Fitting a nanobody to GMP synthase

A lone tyrosine, set in a loop near two glutamates, is the landmark of this site on the glutamine-hydrolyzing GMP synthase from Hyphomicrobiaceae. Nearby lie helical stretches rich in alanine and a pair of glycines leading into a strand.

The target sequence: MLPVLIVQNDPQEGAGSLATLMAKRGLSQFIVQGFNAPYAELTPERFSALIILGGAQSAYETEAYPYLEREMALVTAFMSADKPIAGFCLGAQILAAALGGDVCAGAQKEIGWYDLTLRDEAADDPLLKGHPKTLLSYHFHGDVIRHIPNGIVLASSEMTPWQTFRHGQKAYGFQYHAEVNRSLLADMCRNNESYLAANGIDADALIVASQPHLADFEHHCAGILERWLDLFSIAEEVR

The starting binder, a nanobody: DVQLQASGGGSVQAGGSLRLSCVASQNISSFFNMGWYRQVPGSQRERVALIRKFIINYAGSVEGRFTISRDNAKNSIYLQMNNLKPEDSAVYYCRAQRKDEYWGQGTQVTVSS

Structure prediction before any mutation:
């Protein structure tokens, strides 16, 4: 089985629960940092799938972070090779931008626990079949996706219409943090204390407030992530 | 602070061509996106074409007939509009984006049958 390519946009923000699920399936993980990845060698034929993770950058800050355009080109290459793609937070926005979508600053930051509500289109989606109609979910973003040509919105929050989306059959974006587990959430909060404080949020308070929600959130997100992995990696047991 | 000046609109018969220009007051290589939008009275403004460093995207209704291009040396983008149809009649706006978005004043395109 070819390894999964994982692009990190912050060395301290890994794939969380998705990394654990891939390890359980025996999938090799090839991790690169977006800012210094060997893009010329990252051809789709070498990998089973592409994952792009979050970071503090904005997808439109390509003058300051030129490697974001390399990540968008990587998305285009994997799309052309019909390889599965998952993008999380900034990674969802990079996926959207590569698809010709609109990414911009939102009117407000969306940080913390807010309801994610499935759209009618999710009823037939293989990843979201059986998912709760409404799930209190973890968010940590200020930028939003406004539109993706030929994109399908699968879930929304009150302030952000494009929370979960699909393009084609195998490219999924998660604006919220479907990959987060307890340790990644704590790391994200601690590594971003100044940013949180600037937005009136105490990092330790957010970590404490998150504890009652994490088990249910991780459980339902693990289901989604397992079904994404099923697009290229079949579990031993037939369902 | 960023100013966009759109020009090149006018009246033309169906099947004709027009070329729109948009000149920016700043270096256009600093923008993430530039593009063209259009609006007919009573409708929402719609994106016609998008250009960024490695990506060009068109609305389905204009694909094959319209071509967006950029000239960094002149701080300009263009929209070549061929085989024009009456339904292409609208005010055309150029847009540029980095963190903030900026709009030109628009130029009228009128296509008579």
């Amino acid at each position: 089985m070819l390894p999964v390519l994982i692009v990190q946009n912050d060395p301290q923000e890994g794939a969380g629960s998705l990394a654990t699920l891939m390890a359980k399936r025996g999938l090799s993980q090839f991790i690169v940092q977006g800012f210094n990845a060997p893009y010329a060698e990252l051809t789709p034929e070498r990998f089973s799938a592409l994952i792009i993770l979050g970071g503090a950058q904005s997808a439109y800050e390509t003058e300051a972070y030129p490697y974001l355009e390399r990540e968008m080109a990587l998305v285009t290459a994997f799309m052309s090779a019909d390889k599965p793609i998952a993008g999380f937070c900034l990674g969802a926005q990079i996926l959207a931008a590569a698809l010709g979508g609109d990414v911009c600053a939102g009117a407000q930051k969306e940080i913390g626990w807010y309801d994610l509500t499935l759209r009618d289109e999710a009823a037939d989606d293989p990843l979201l079949k059986g998912h709760p109609k409404t799930l209190l979910s973890y968010h940590f973003h200020g930028d939003v996706i406004r539109h993706i040509p030929n994109g399908i919105v699968l879930a929304s929050s009150e302030m952000t219409p494009w929370q979960t989306f699909r393009h084609g059959q195998k490219a999924y974006g998660f604006q919220y943090h479907a990959e987060v587990n307890r340790s990644l959430l704590a790391d994200m909060c601690r590594n971003n204390e100044s940013y949180l404080a600037a937005n009136g949020i105490d990092a330790d308070a957010l970590i404490v407030a998150s504890q009652p929600h994490l088990a249910d959130f991780e459980h339902h997100c693990a289901g989604i992530l397992e079904r994404w992995l099923d697009l290229f990696s079949i579990a031993e047991e037939v369902r | 602070d960023v100013q966009l000046q759109a020009s090149g609109g006018g009246s033309v018969q169906a099947g004709g061509s027009l070329r729109l220009s948009c000149v920016a007051s700043q270096n256009i290589s600093s923008f993430f996106n530039m593009g063209w939008y259009r609006q007919v009275p009573g409708s929402q403004r719609e994106r016609v074409a998008l250009i960024r460093k490695f990506i060009i995207n068109y609305a389905g209704s204009v694909e094959g007939r319209f071509t967006i291009s950029r000239d960094n040396a002149k701080n300009s983008i263009y929209l070549q509009m061929n085989n024009l149809k009456p339904e292409d009649s609208a005010v055309y706006y150029c847009r540029a984006q980095r963190k903030d978005e900026y709009w030109g004043q628009g130029t009228q395109v009128t296509v008579s049958s």

Residues are numbered straight along each chain, with no antibody numbering scheme. All structures and binding effects here are computed predictions, and none is an experimental finding. Each round makes replacements in the parent, the best design so far, and is compared with it.

1. How do Arg52 to Ile and Ile55 to Val alter the interaction? It is predicted to be greatly diminished. In the parent's CDR2, Arg52 hydrogen-bonds to the backbone of target Ala97 and Gly101, while Ile55 rests against target Ala98. An isoleucine side chain cannot make such bonds, which may be why the variant finds no reliable placement.

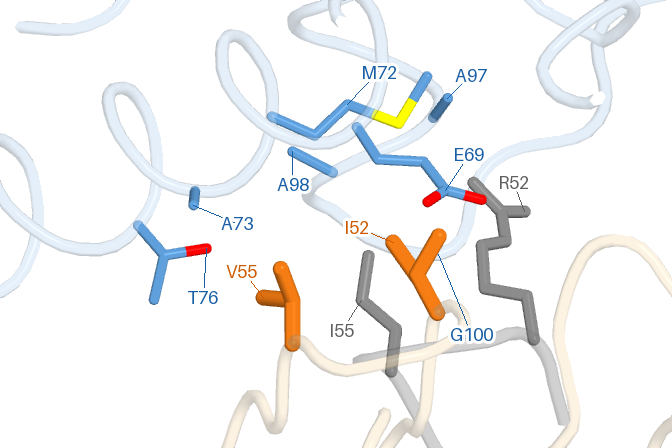
Arg52 to Ile and Ile55 to Val near target Ala97, Ala98 and Gly100, with old side chains gray, new ones orange and target residues blue. In every panel, a dashed line is a polar contact in that particular model; some don't hold up in repeat predictions, and the text doesn't count them.

2. Does binding get worse or better with Arg52 to Gly, Lys53 to Arg and Asn57 to Tyr? Much worse, the prediction says. These CDR2 replacements remove the arginine's backbone bonds, alter the salt-bridge partner of target Glu69 and put a large ring where Asn57 meets target Pro149. No convincing complex emerges, and the three effects cannot be separated.

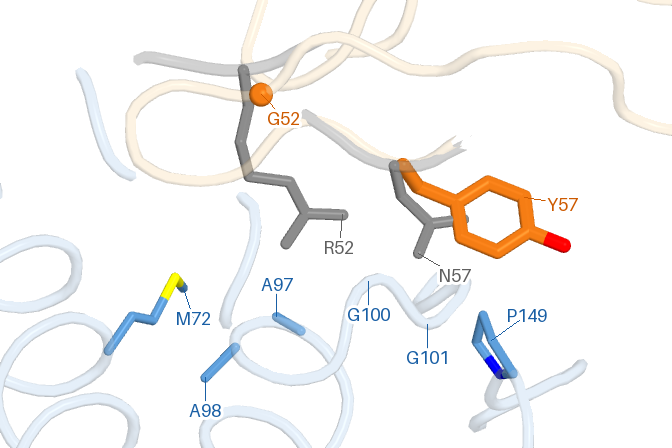
Arg52 to Gly and Asn57 to Tyr, laid onto the parent's pose near target Ala97, Gly101 and Pro149.

3. Do Lys53 to Arg and Asn57 to Val bring stronger binding than the parent's? No, predicted binding weakens. Arg53 keeps the salt bridge to target Glu69, but Val57 only grazes target Gly100 and Pro149. Binder Phe32 also loses target Ala59, and binder Leu50 loses target Gly100, suggesting a looser fit overall.

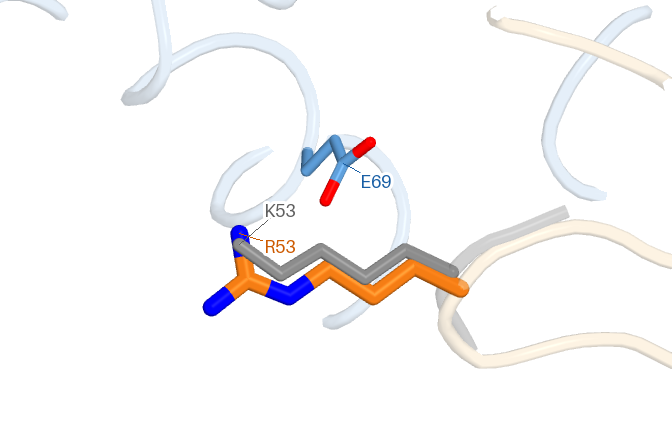
Lys53 to Arg beside target Glu69.

4. If the binder carried Arg52 to Gly, Lys53 to Arg and Gln97 to Asn, would binding get stronger? No, it would be expected to weaken sharply. The parent's Gln97, in CDR3, hydrogen-bonds to the backbone of target Val103, and the shorter asparagine may fall short. With the Arg52 bonds gone too, the model cannot settle on a pose.

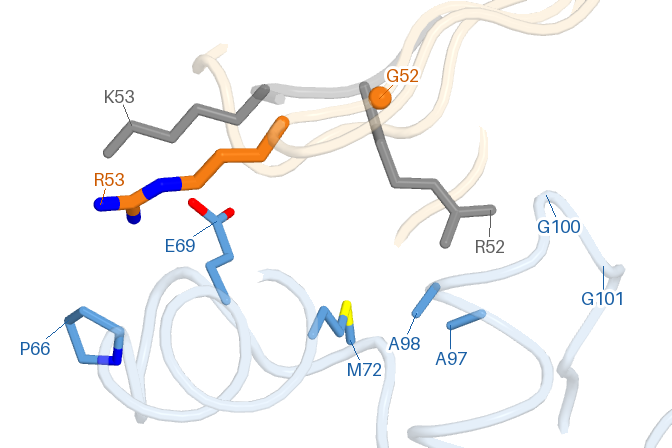
Arg52 to Gly and Lys53 to Arg, laid onto the parent's pose near target Glu69, Ala97 and Gly101.

5. What do Ser30 to Tyr, Arg52 to His and Lys53 to Gln do to the interaction? They greatly diminish it in the model. Ser30, in CDR1, only brushes target Glu63 in the parent. Histidine lacks arginine's reach and glutamine cannot form a salt bridge with target Glu69, so weakened CDR2 anchors could explain the uncertain placement.

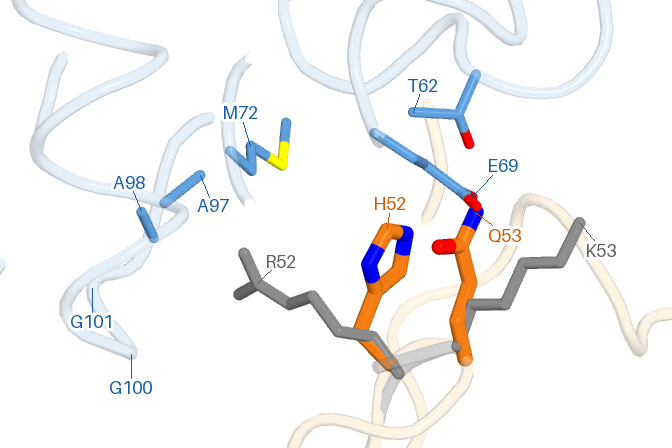
Arg52 to His and Lys53 to Gln, laid onto the parent's pose near target Glu69, Ala97 and Gly101.

6. Is binding worse or better with Phe54 to Asp and Ile55 to Leu? Better, according to the prediction. Phe54 had leaned on target Glu69, whereas Asp54 has no lasting partner, and Leu55 only skims target Ala97, Ala98 and Gly100. Binder Phe32 loses target Ala59, and binder Arg52 loses its bond to target Gly101. These contacts do not explain the gain, but the variant becomes the parent.

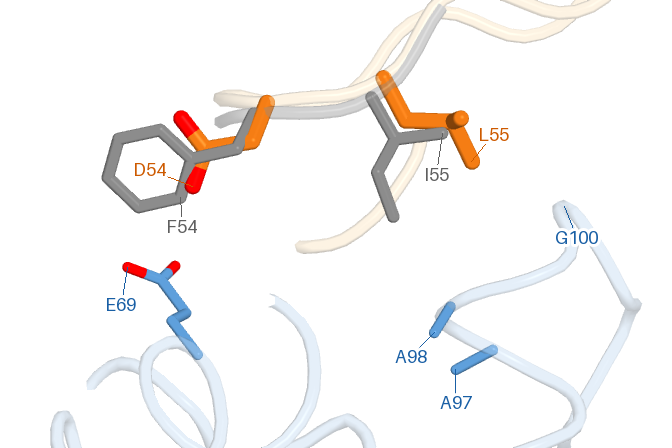
Phe54 to Asp and Ile55 to Leu near target Glu69, Ala97, Ala98 and Gly100.

7. Do Leu50 to His, Gln97 to Phe and Arg98 to Phe make binding stronger? No, computed binding is far weaker. The parent's Leu50 lies against target Gly100, its Gln97 bonds to the backbone of target Val103, and its Arg98 just reaches target Tyr60. Three new rings may be too much to accommodate together, though no trustworthy pose is available to show it.

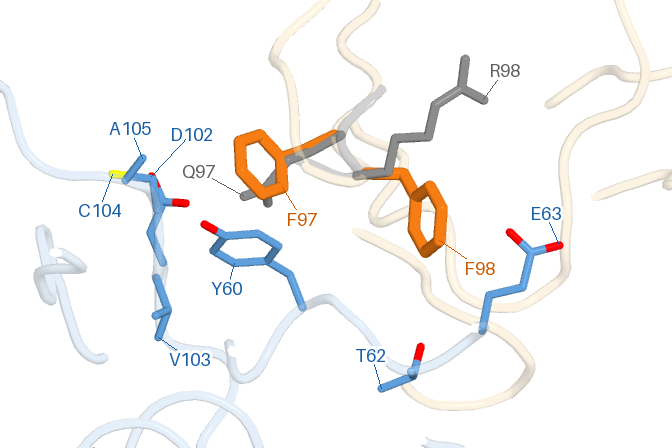
Gln97 to Phe and Arg98 to Phe, laid onto the parent's pose near target Tyr60, Asp102 and Val103.

8. Would Phe32 to Leu, Asn57 to Val and Gln97 to Phe strengthen binding? Yes, it is predicted to get stronger. In CDR1, Leu32 keeps target Tyr60 and trades target Thr62 and Met72 for Ala97. Val57 stays on target Pro149, and Phe97 swaps a backbone bond for packing against target Asp102 and Val103. Binder Asn33 gains hydrogen bonds to target Asp102 and the backbone of Gly100 and Gly101. That may outweigh binder Arg47 losing its bond to target Gly100 and binder Lys53 losing its salt bridge. All three replacements pass into the new parent, sharing the credit.

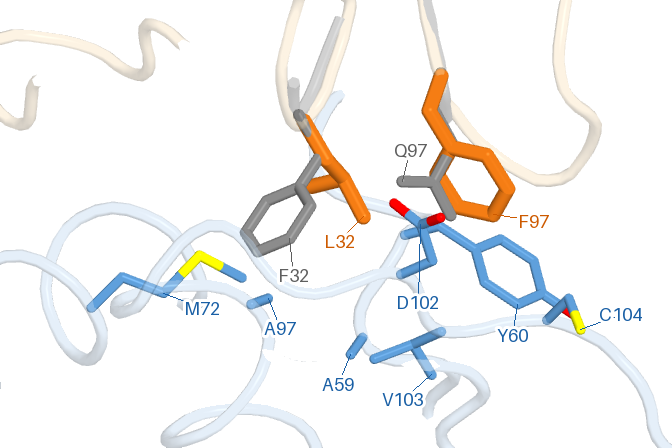
Phe32 to Leu and Gln97 to Phe near target Tyr60, Ala97, Asp102 and Val103, with the old binder laid onto the new pose.

9. How do Lys53 to Arg and Asp54 to Phe change the interaction? The modelled interaction is greatly diminished. In this parent, Lys53 hardly meets target Glu69 and Asp54 holds nothing consistently, so lost contacts are a poor explanation. Two larger neighbors might crowd CDR2, but the variant's position is too uncertain to tell.

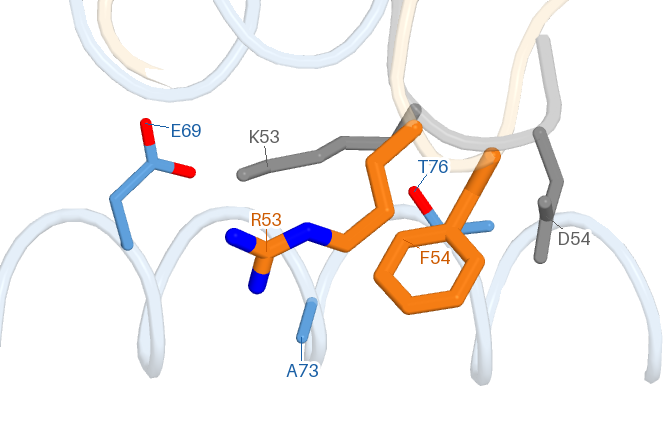
Lys53 to Arg and Asp54 to Phe, laid onto the parent's pose near target Glu69, Ala73 and Thr76.

10. Does binding get worse or better with Lys53 to Arg, Asp54 to Phe and Leu55 to Val? Far worse, by prediction. The parent's Leu55 now sits against target Leu99. Trimming it to valine does not rescue the pair from round 9, and again no dependable complex appears.

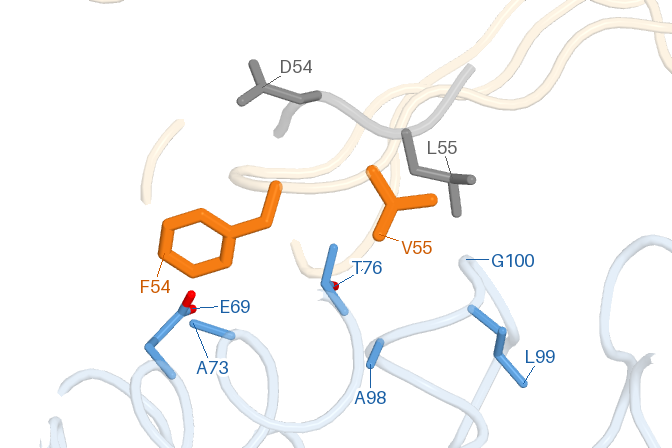
Asp54 to Phe and Leu55 to Val near target Glu69, Thr76 and Leu99.

11. Do Arg52 to Gly and Lys53 to Arg give stronger binding than the parent's? No, predicted binding weakens greatly. The parent's Arg52 forms a salt bridge with target Glu69, bonds to the backbone of target Ala97 and lies against target Ala98. Glycine keeps none of this. Arg53 takes over the salt bridge, and binder Asn33 and Asp54 gain contact with target Gly100 and Thr76 respectively, but apparently that is too little compensation.

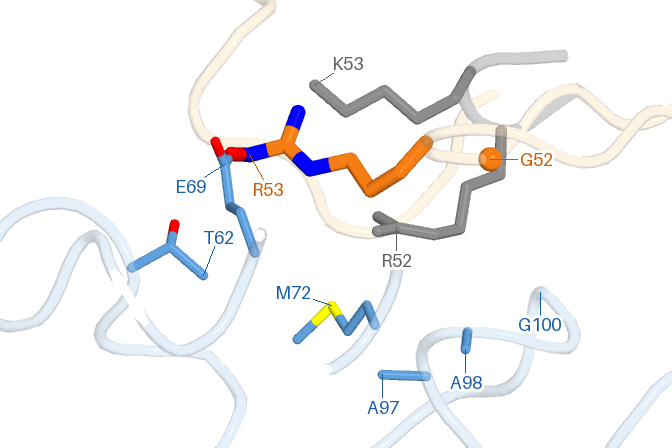
Arg52 to Gly and Lys53 to Arg near target Glu69, Ala97 and Ala98.

12. If the binder carried Arg52 to Gly, Asp54 to Phe and Leu55 to Val, would binding get stronger? Yes, the model expects it would. Gly52 again has no stable contact, but Phe54 spreads across target Glu69, Met72, Ala73 and Thr76, and Val55 holds on to target Leu99. Binder Lys53 settles against target Thr62 and Glu69, and binder Ser30 against target Glu63. Round 10 had the same Phe54 and Val55 with arginines at 52 and 53, so less bulk there plausibly lets the ring reach the helix. This variant becomes the parent.

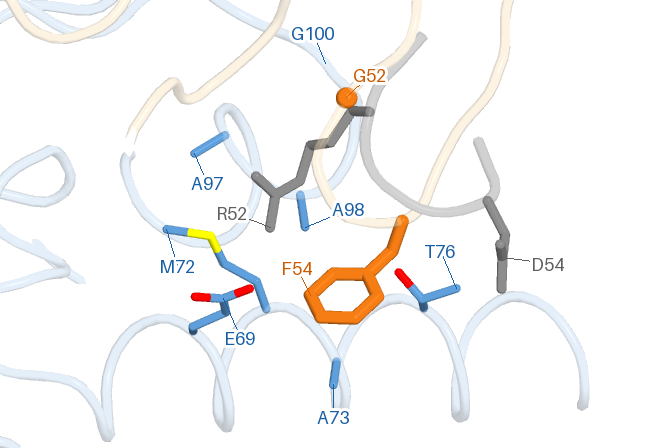
Arg52 to Gly and Asp54 to Phe near target Glu69, Met72, Ala73 and Thr76.

13. What happens to the interaction with Leu32 to Lys, Leu50 to Ile and Phe54 to Tyr? It is predicted to be much diminished. Lysine brings a charge where Leu32 meets target Tyr60 and Ala97, isoleucine changes the shape facing target Gly100, and tyrosine adds a hydroxyl to the ring on the helix. Any of these could account for the lack of a credible pose.

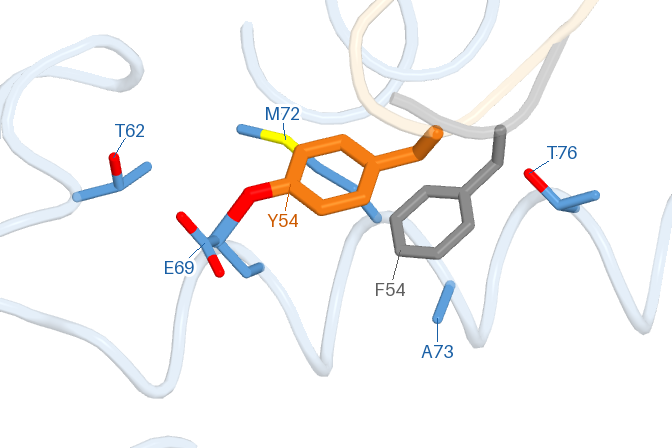
Phe54 to Tyr near target Glu69, Met72, Ala73 and Thr76.

14. Is binding worse or better with Phe54 to Asn, Phe97 to Arg and Arg98 to Met? Much worse, in the calculation. The parent's Arg98 only grazes target Tyr60 and Val103, while its two phenylalanines cover the target's helix and strand. Exchanging both rings for polar side chains is the likelier reason the binder cannot be placed reliably.

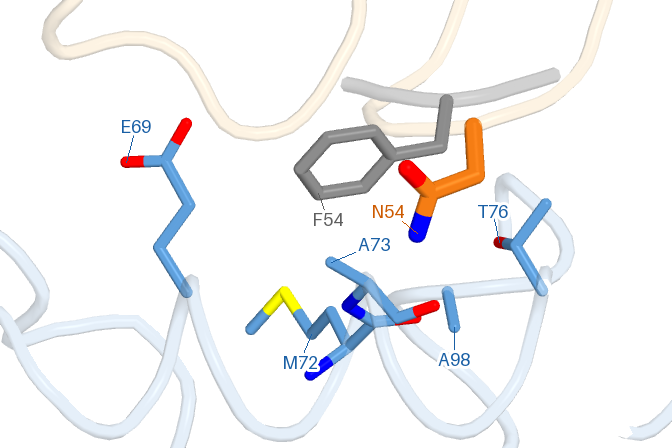
Phe54 to Asn, laid onto the parent's pose near target Glu69, Met72, Ala73 and Thr76.

15. Do Leu32 to Tyr, Val57 to Tyr and Phe97 to Ser bring stronger binding? No, modelled binding falls steeply. The tyrosines may be too large for the spots beside target Tyr60 and Pro149, and serine offers little surface to target Asp102 and Val103. With no firm pose, these remain inferences.

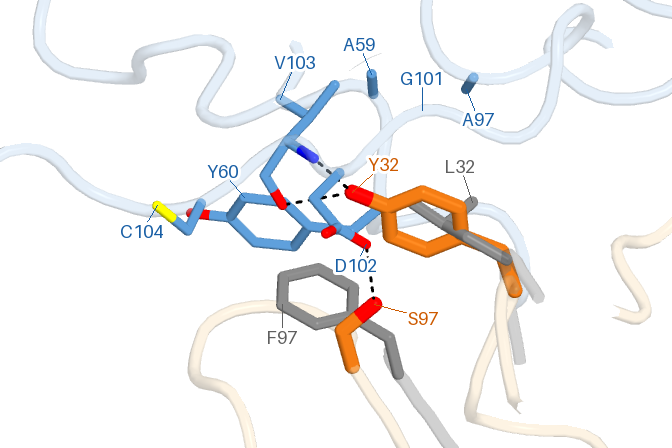
Leu32 to Tyr and Phe97 to Ser near target Tyr60, Ala97, Asp102 and Val103.

16. Would Leu32 to Asp, Arg95 to Pro and Phe97 to Ile strengthen binding? No, it is expected to weaken greatly. Proline removes the parent's salt bridge from Arg95 to target Asp102 and may distort the base of CDR3. Aspartate puts a charge in a hydrophobic contact, and isoleucine lacks the flat face that covered target Asp102 and Val103. No clear binding arrangement survives.

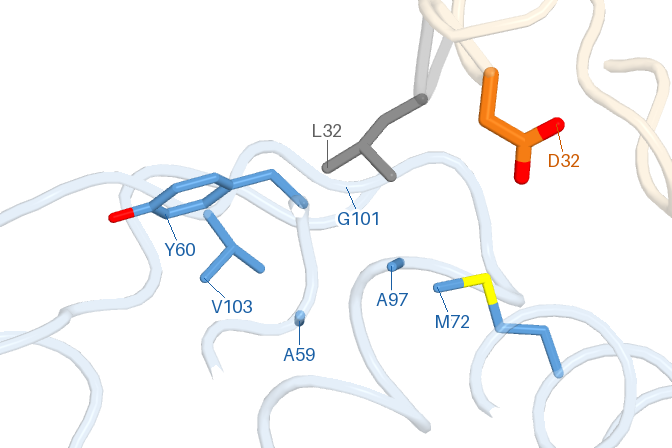
Leu32 to Asp, laid onto the parent's pose near target Tyr60, Met72 and Ala97.

17. How do Leu32 to Phe, Asn33 to Ser and Phe97 to Gln alter the interaction? The predicted interaction is greatly diminished. Two of these undo replacements from round 8, and serine is probably too short to keep Asn33's bonds to target Gly100, Gly101 and Asp102. The model finds no pose it can support.

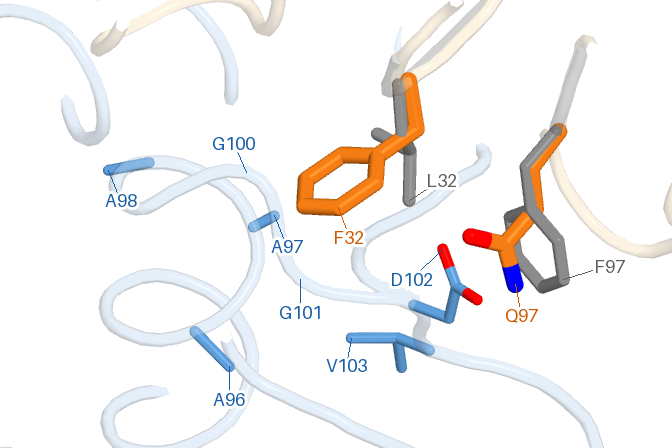
Leu32 to Phe and Phe97 to Gln, laid onto the parent's pose near target Ala97, Gly101, Asp102 and Val103.

The best design is the one from round 12, with a confidently modelled interface and predicted binding far better than at the start. It carries Phe32 to Leu, Arg52 to Gly, Ile55 to Val, Asn57 to Val and Gln97 to Phe, with position 54 back at phenylalanine.

Its sequence: DVQLQASGGGSVQAGGSLRLSCVASQNISSFLNMGWYRQVPGSQRERVALIGKFVIVYAGSVEGRFTISRDNAKNSIYLQMNNLKPEDSAVYYCRAFRKDEYWGQGTQVTVSS

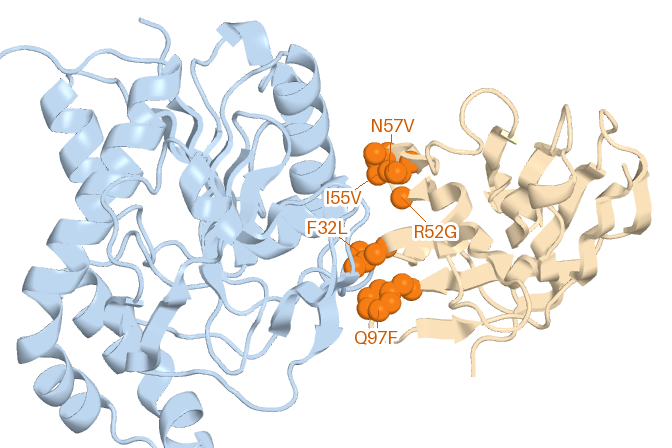
The whole final complex, with the target pale blue, the binder pale orange and side chains that differ from the start as orange spheres.

So what does this target want? The predictions favor phenylalanine at binder position 54 against the helix from Glu69 to Thr76, paired with glycine at 52 and a lysine at 53 that bridges to target Glu69. They favor another phenylalanine at 97 over target Asp102 and Val103. Between the rings, binder Asn33 supplies an amide for the target's glycine backbone and Asp102, and binder Arg95 supplies a positive charge for that aspartate.

Elsewhere, modest hydrophobic side chains fit: binder Leu32 against target Tyr60 and Ala97, Leu50 against target Gly100, Val55 against target Leu99 and Val57 against target Pro149. At the edges, binder Arg47 bonds to target His147 and binder Lys99 rests on target Tyr60.

The predictions disfavor arginine at binder position 53, charges at 32, tyrosine at 57 and giving up either ring once both are seated. Replacing Arg52 paid off only alongside Lys53, Phe54 and Val55 in the later parent. Since every round changed several residues, these are preferences for combinations, and no single replacement has been shown to help or hurt alone.